# Fitting a nanobody to a helical site on a DUF3820 protein

How can a binder cover exposed leucines while accommodating the charged and polar side chains beside them? That is the problem posed by this largely helical site on a DUF3820 family protein from Hydrogenophaga. All structures and outcomes here are model predictions, and experiments might show different effects on binding.

Target sequence, possibly a single domain: MKAEDLERLITTEMPFGKHKGTPIADLPGNYLNWFAREGFPKGDIGRLLQLMHEIDHNGLSDLLAPLRRRS

Starting nanobody: QVQLQESGGGLVQAGGSLRLSCAASGRIFNIETMGWFRQAPGKEREFVTAIARNGGSTNYADSVKGRFTISRDNAKNTAYLQMNSLKPEDTAVYYCAGISPRPGSSSGVQAYWGQGTQVTVSS

Computed backbone of the complex, before any changes:
Amino acid sequence: MKAEDLERLITTEMPFGKHKGTPIADLPGNYLNWFAREGFPKGDIGRLLQLMHEIDHNGLSDLLAPLRRRS
Amino acid sequence: QVQLQESGGGLVQAGGSLRLSCAASGRIFNIETMGWFRQAPGKEREFVTAIARNGGSTNYADSVKGRFTISRDNAKNTAYLQMNSLKPEDTAVYYCAGISPRPGSSSGVQAYWGQGTQVTVSS
């Protein structure tokens, strides 16, 4: 993970599925858990989903708040 | 393993002030965001504030805006929470937390939680 990856969780939107158009950082934990059980997509979107899942699984999603729109 | 250690908690009268510190053991100089959560008895843990590593970007929960100030000293691997105008409602265990890159991983995070420090505000 690089520092810019955290900002990319905020600026990158889910490109498909039930939550298409939702920033990765705003995806529900149960949706992220579903990917963790079934497998993350290939490529960059899968990498960001896995990163967000790890942050959310550790209860740390709110630590992204300083990066939202203001940094 | 690297750990966060809180200090500065205690008992204070309403209207008083406390300053919490969160020191990182070992070298975690690359923590990207650090912050504070709190948990009162019988309630869920709630976000209080966080600060980004670069640029000084901060965010505060509405309940503490104007009363609490977060800062960090990257050279000392330490975050601070200045709590002013304390209210009984601020009584909780305060937890420091942080996110850094996982060593040896291009896509992983390392999460850090402190063990918590008690803050009690009497009326």

Numbering runs sequentially along each chain, without an antibody scheme. Edits are always in the nanobody, and target residues are identified as such. Each candidate is compared with the baseline, the best design so far, and its edits are kept only if it comes out ahead.

## I99G/S107D

What happens when CDR3 trades isoleucine for glycine and serine for aspartate?

Prediction: The pair is strongly deleterious, and no reliable pose emerges. I99 had rested on target I55, L60 and L63, and S107 on target R47. Glycine may leave that hydrophobic patch uncovered, though neither edit is tested alone.

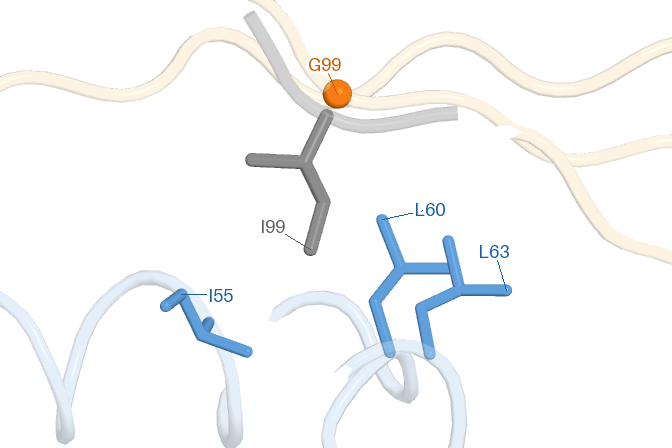
I99G, laid onto the baseline pose near target I55, L60 and L63, with the old side chain gray, the new one orange and target residues blue. These views use one predicted model apiece and draw its polar contacts as dashes; only those that persist from model to model count as bonds in the text.

## A52I/A97V/P101E/S107L

How do three larger hydrophobic residues and a glutamate fare?

Prediction: They come out far behind. I52 gains packing on target P66 and L67, and V97 on target L63. E101 stays against target M1, but L107 only grazes target R47. Unedited F37, F47 and I99 each lose a contact, suggesting that local gains disturb the wider fit.

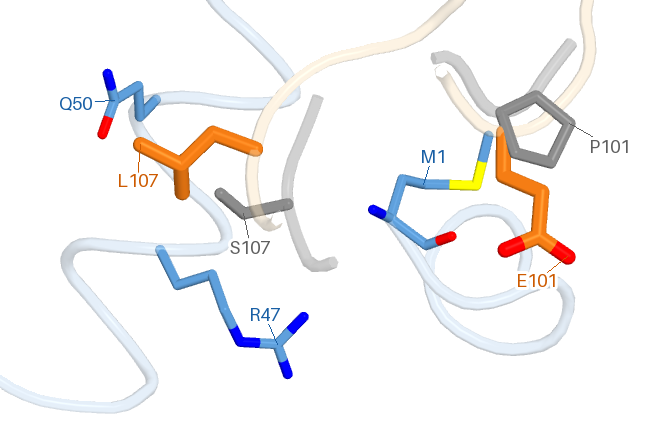
S107L and P101E with target M1, R47 and Q50.

## G98K/V109I

Does CDR3 benefit from a lysine and a slightly longer branched residue?

Prediction: The edits are neutral. Position 98 remains marginal to the interface. I109 loses valine's contact with target L51 but keeps target M1, I55 and the backbone hydrogen bond to target E54.

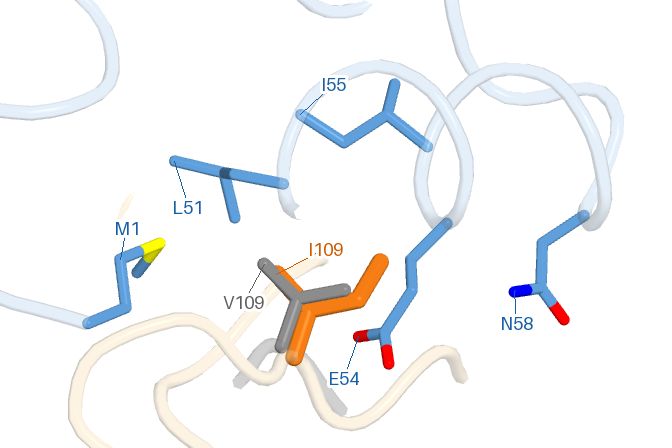
V109I with target M1, L51, E54 and I55.

## T58I/V109F

What about an aromatic ring at 109, with isoleucine in CDR2?

Prediction: The candidate comes out behind. Position 58 stays peripheral. F109 reaches further, to target N58 and L60, but its backbone hydrogen bond to target E54 disappears, as does R102's salt bridge to that glutamate. The extra coverage may not repay those polar losses.

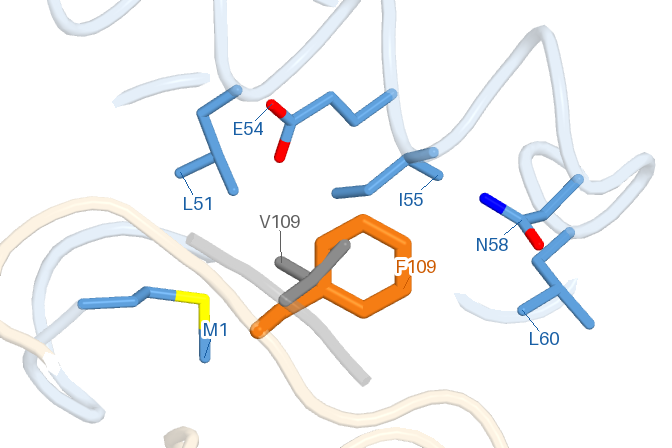
V109F with target E54, I55, N58 and L60.

## A50K/S57A/S100R/P101V

Can CDR2 and CDR3 each take a positive charge, alongside two smaller changes?

Prediction: This set is expected to hurt badly and yields no dependable pose. A50 had sat against target L63 and P66, plausibly a poor place for a long, charged lysine. The other edits, near target P66 and M1, could contribute.

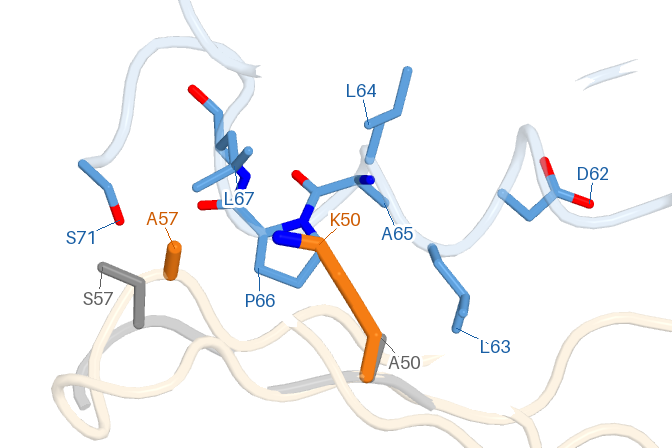
A50K and S57A, laid onto the baseline pose near target L63 and P66.

## E32M/S107Q/V109I/A111K

What follows from removing a CDR1 charge while enlarging three CDR3 residues?

Prediction: The combination is deleterious. M32 gives up glutamate's contacts with target A3 and L6, and K111 only brushes target N58. R53 gains a salt bridge to target E7, but the polar links from R102, S106 and W113 vanish. V109I appeared in a neutral candidate, so suspicion leans toward its companions.

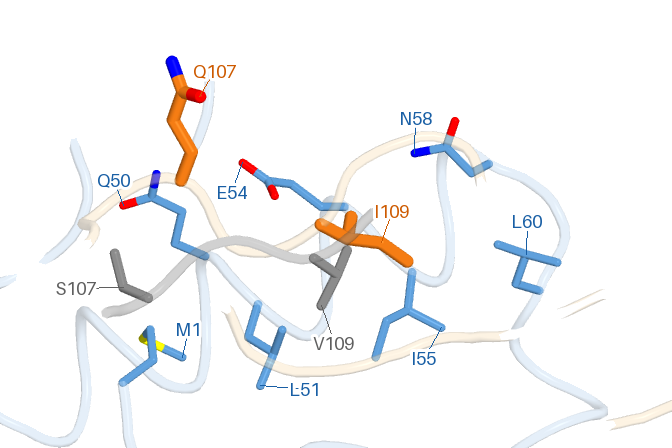
V109I and S107Q with target Q50, E54 and I55.

## T33L/I99L

How does leucine suit both CDR1 and CDR3?

Prediction: The pair comes out ahead and becomes the baseline. T33 reached only target L63, whereas L33 meets target L6, L63, L64 and L67. L99 keeps isoleucine's partners, target I55, L60 and L63. Burying more of the leucine cluster at position 33 is the likely explanation, although the edits are not separated.

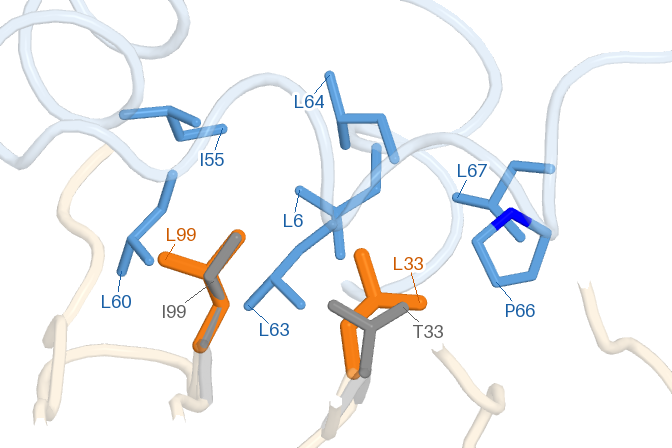
T33L and I99L with target L6, I55, L60, L63, L64 and L67.

## G55D/S57V

Do aspartate and valine make a difference in CDR2?

Prediction: They neither help nor hurt. V57 settles against target P66, which serine only skimmed, while D55, like glycine, finds no lasting partner.

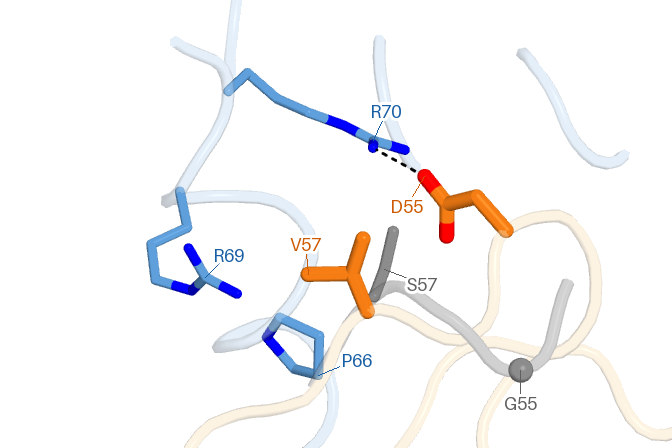
S57V and G55D with target P66, R69 and R70.

## E32Y/G108I

What does added bulk do at positions 32 and 108?

Prediction: It is expected to hurt. Y32 adds contact with target L67 and a hydrogen bond to target E7, and I108 leans on target E54. However, L33 loses target L6 and L63, and V109 loses its hydrogen bond. The newcomers may displace more valuable neighbours.

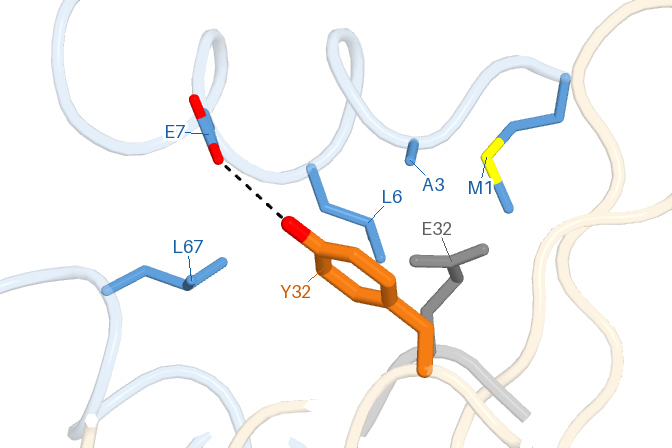
E32Y with target A3, L6, E7 and L67.

## E32G/A50S/I51R/N59L

How does the design respond to glycine in CDR1 and reshuffled polarity in CDR2?

Prediction: It falls far behind. S50 gains a hydrogen bond to the backbone of target L63, and L59 extends to target R69. G32, though, retains only a trace of contact with target L6. R51 has no steady partner and might unsettle the nanobody's fold, since this position usually faces inward.

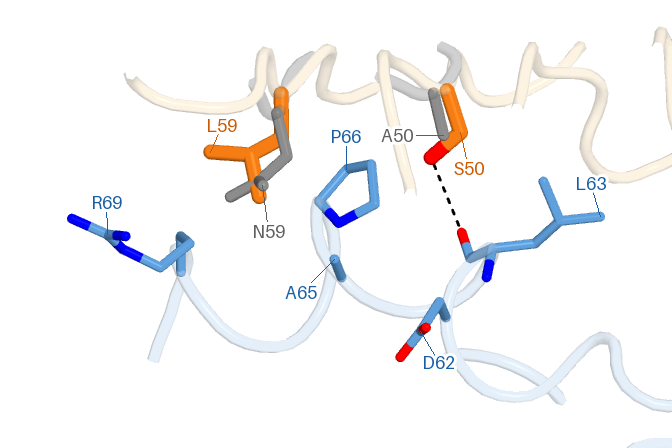
N59L and A50S with target L63, A65, P66 and R69.

## E32D/S107A/V109S/A111I

What if three side chains shrink and one grows?

Prediction: The effect is strongly deleterious. D32 preserves glutamate's contacts and I111 adds target L60, but A107 and S109 disengage. Valine at 109 had met target M1, L51 and E54, and serine is probably too small and polar to replace it. Hydrogen bonds from S106 and W113 also disappear.

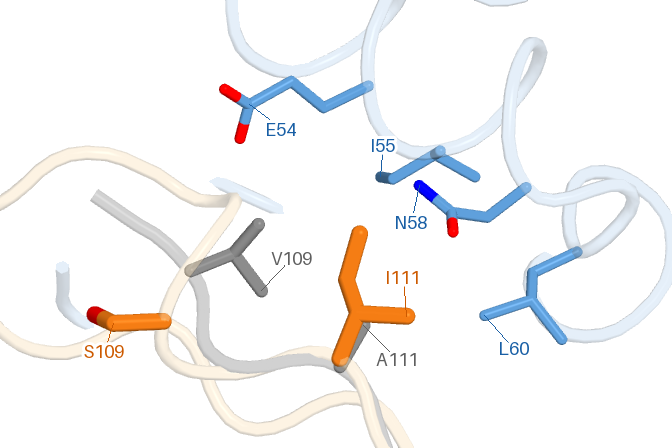
V109S and A111I, with the old binder laid onto the new pose, near target E54, I55, N58 and L60.

## L33I/A50L/S57I/S106P

How do three aliphatic replacements and a CDR3 proline fare together?

Prediction: They come out behind, with a shifted pose. I33 keeps target L6 but exchanges target L63, L64 and L67 for M1 and A3. L50 loses target P66, I57 moves to target A3 and E4, and P106 drops serine's backbone bond to target M1. Shape seems to matter as well as hydrophobicity.

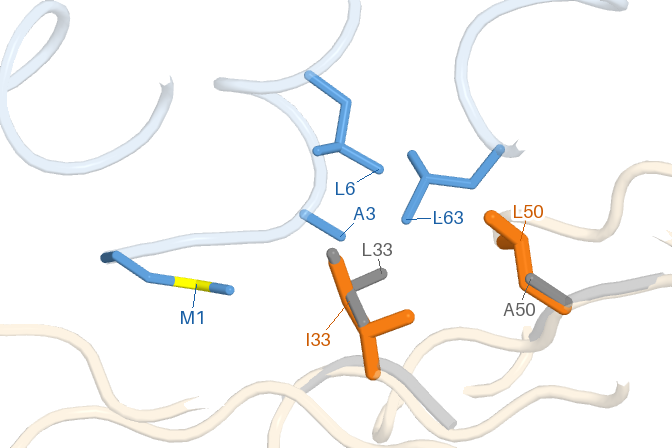
L33I and A50L, with the old binder laid onto the new pose, near target M1, A3, L6 and L63.

## G108L/Q110Y

Is there room for leucine and tyrosine in CDR3?

Prediction: The change is neutral. Where glycine made little contact, L108 covers target M1, Q50, L51 and E54, with a backbone hydrogen bond to the last. This may be offset by S106 losing its bond to target M1 and V109 losing target L51. Position 110 remains unengaged.

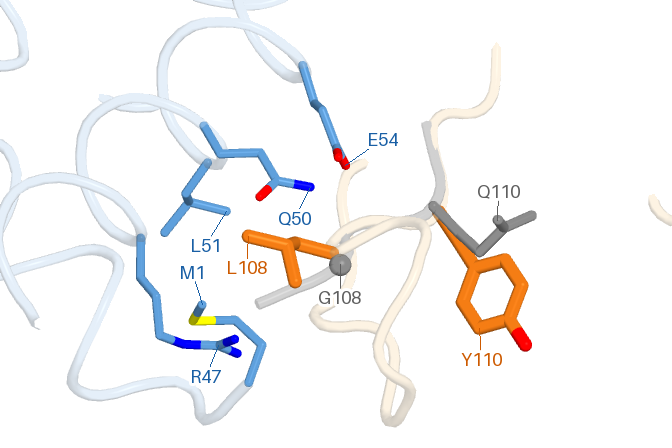
G108L and Q110Y with target M1, Q50, L51 and E54.

## L33R/S57K/G98S/V109L

What do two basic residues bring, together with serine and leucine?

Prediction: The candidate is expected to hurt severely. R33 still touches target L6, L63 and L67 but loses L64, and its charge is probably costly among leucines. L109 adds target I55 but lacks the hydrogen bond to target E54. Positions 57 and 98 stay marginal.

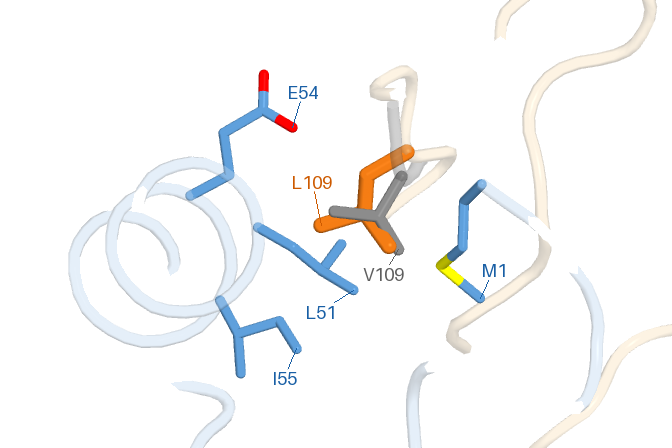
V109L with target M1, L51, E54 and I55.

## L33W/I51W/A97F/A111M

Can the nanobody accommodate three aromatic residues and a methionine?

Prediction: It comes out far behind, without a credible pose. L33 had fitted among the target's leucines, A111 lay against target N58, and I51 and A97 hardly met the target. Crowding at the interface or within the nanobody is plausible, but no single edit can be blamed.

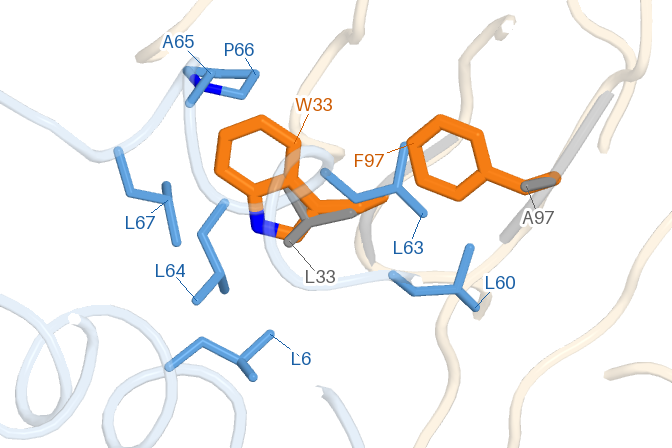
L33W and A97F, laid onto the baseline pose near target L6, L60, L63 and L67.

## G55D/P101L/S106P/G108L

What happens when a CDR2 aspartate accompanies two leucines and a proline in CDR3?

Prediction: The set is beneficial and becomes the baseline. D55 now forms a salt bridge with target R70. L101 extends proline's contact with target M1 to K2 and L6. P106 replaces serine's bond to target M1 with a backbone hydrogen bond to target Q50, and L108 again covers target M1, Q50, L51 and E54. L99 trades target L63 for L6.

G55D and G108L each appeared in neutral candidates, and S106P in a deleterious one. The gain could come from P101L or from the combination.

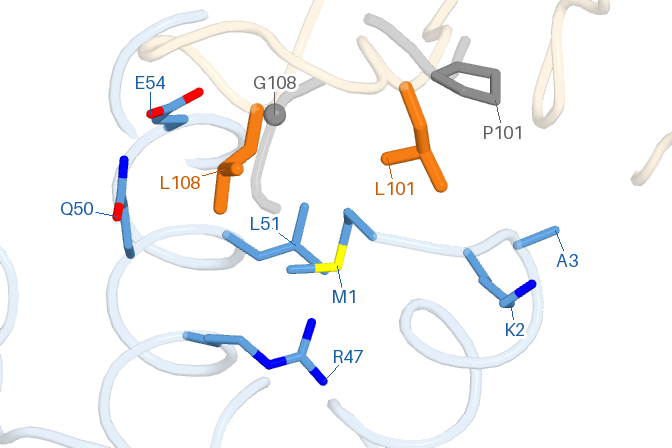
G108L and P101L with target M1, K2, Q50, L51 and E54.

## A50K/G98N

How does lysine at 50 fare when paired with asparagine at 98?

Prediction: The pair is strongly deleterious, leaving the pose unresolved. Both candidates containing A50K behave this way, while position 98 accepted lysine in a neutral one. This points to lysine fitting poorly against target L63 and P66, without proving it.

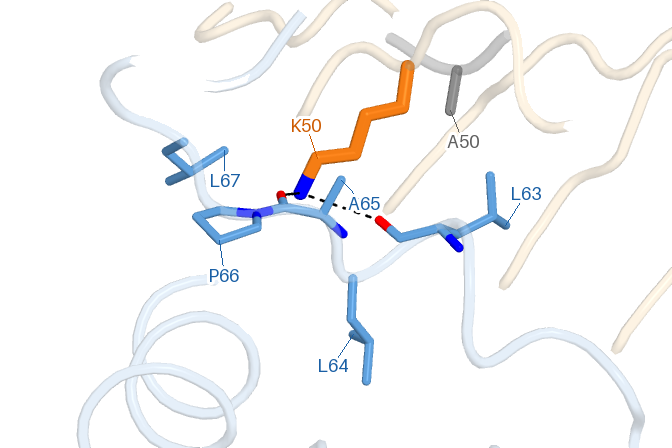
A50K, laid onto the baseline pose near target L63 and P66.

## What does this target want from a binder?

The best design carries T33L/G55D/I99L/P101L/S106P/G108L. It comes out far ahead of the start in the prediction, with a confidently modelled interface.

Final sequence: QVQLQESGGGLVQAGGSLRLSCAASGRIFNIELMGWFRQAPGKEREFVTAIARNDGSTNYADSVKGRFTISRDNAKNTAYLQMNSLKPEDTAVYYCAGLSLRPGSPSLVQAYWGQGTQVTVSS

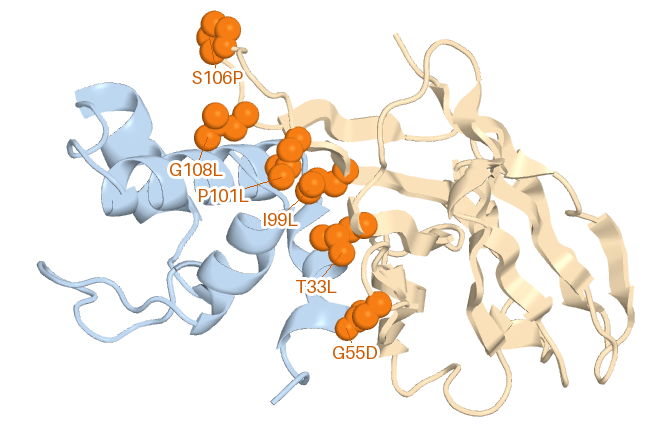
The final complex, with the target pale blue, the binder pale orange and side chains that differ from the start as orange spheres.

The predictions favor medium-sized aliphatic side chains over the target's hydrophobic surface: L33 against target L6, L63, L64 and L67, L99 against target L6, I55 and L60, and L101 and L108 around target M1. Small A50 suits target L63 and P66, while framework F37 and F47 cover target D62 and its neighbours.

Polar links complete the modelled interface. Binder N54 pairs with target E7, D55 with target R70, and W113 with the backbone of target N58. The backbones of L108 and V109 bond to target E54, a link that valine and isoleucine preserve at 109.

The predictions disfavor candidates with positive charge at 33 or 50, glycine at 99, serine at 109, or several bulky additions at once, though these edits all came with others. New contacts appear to help only when the existing fit largely survives.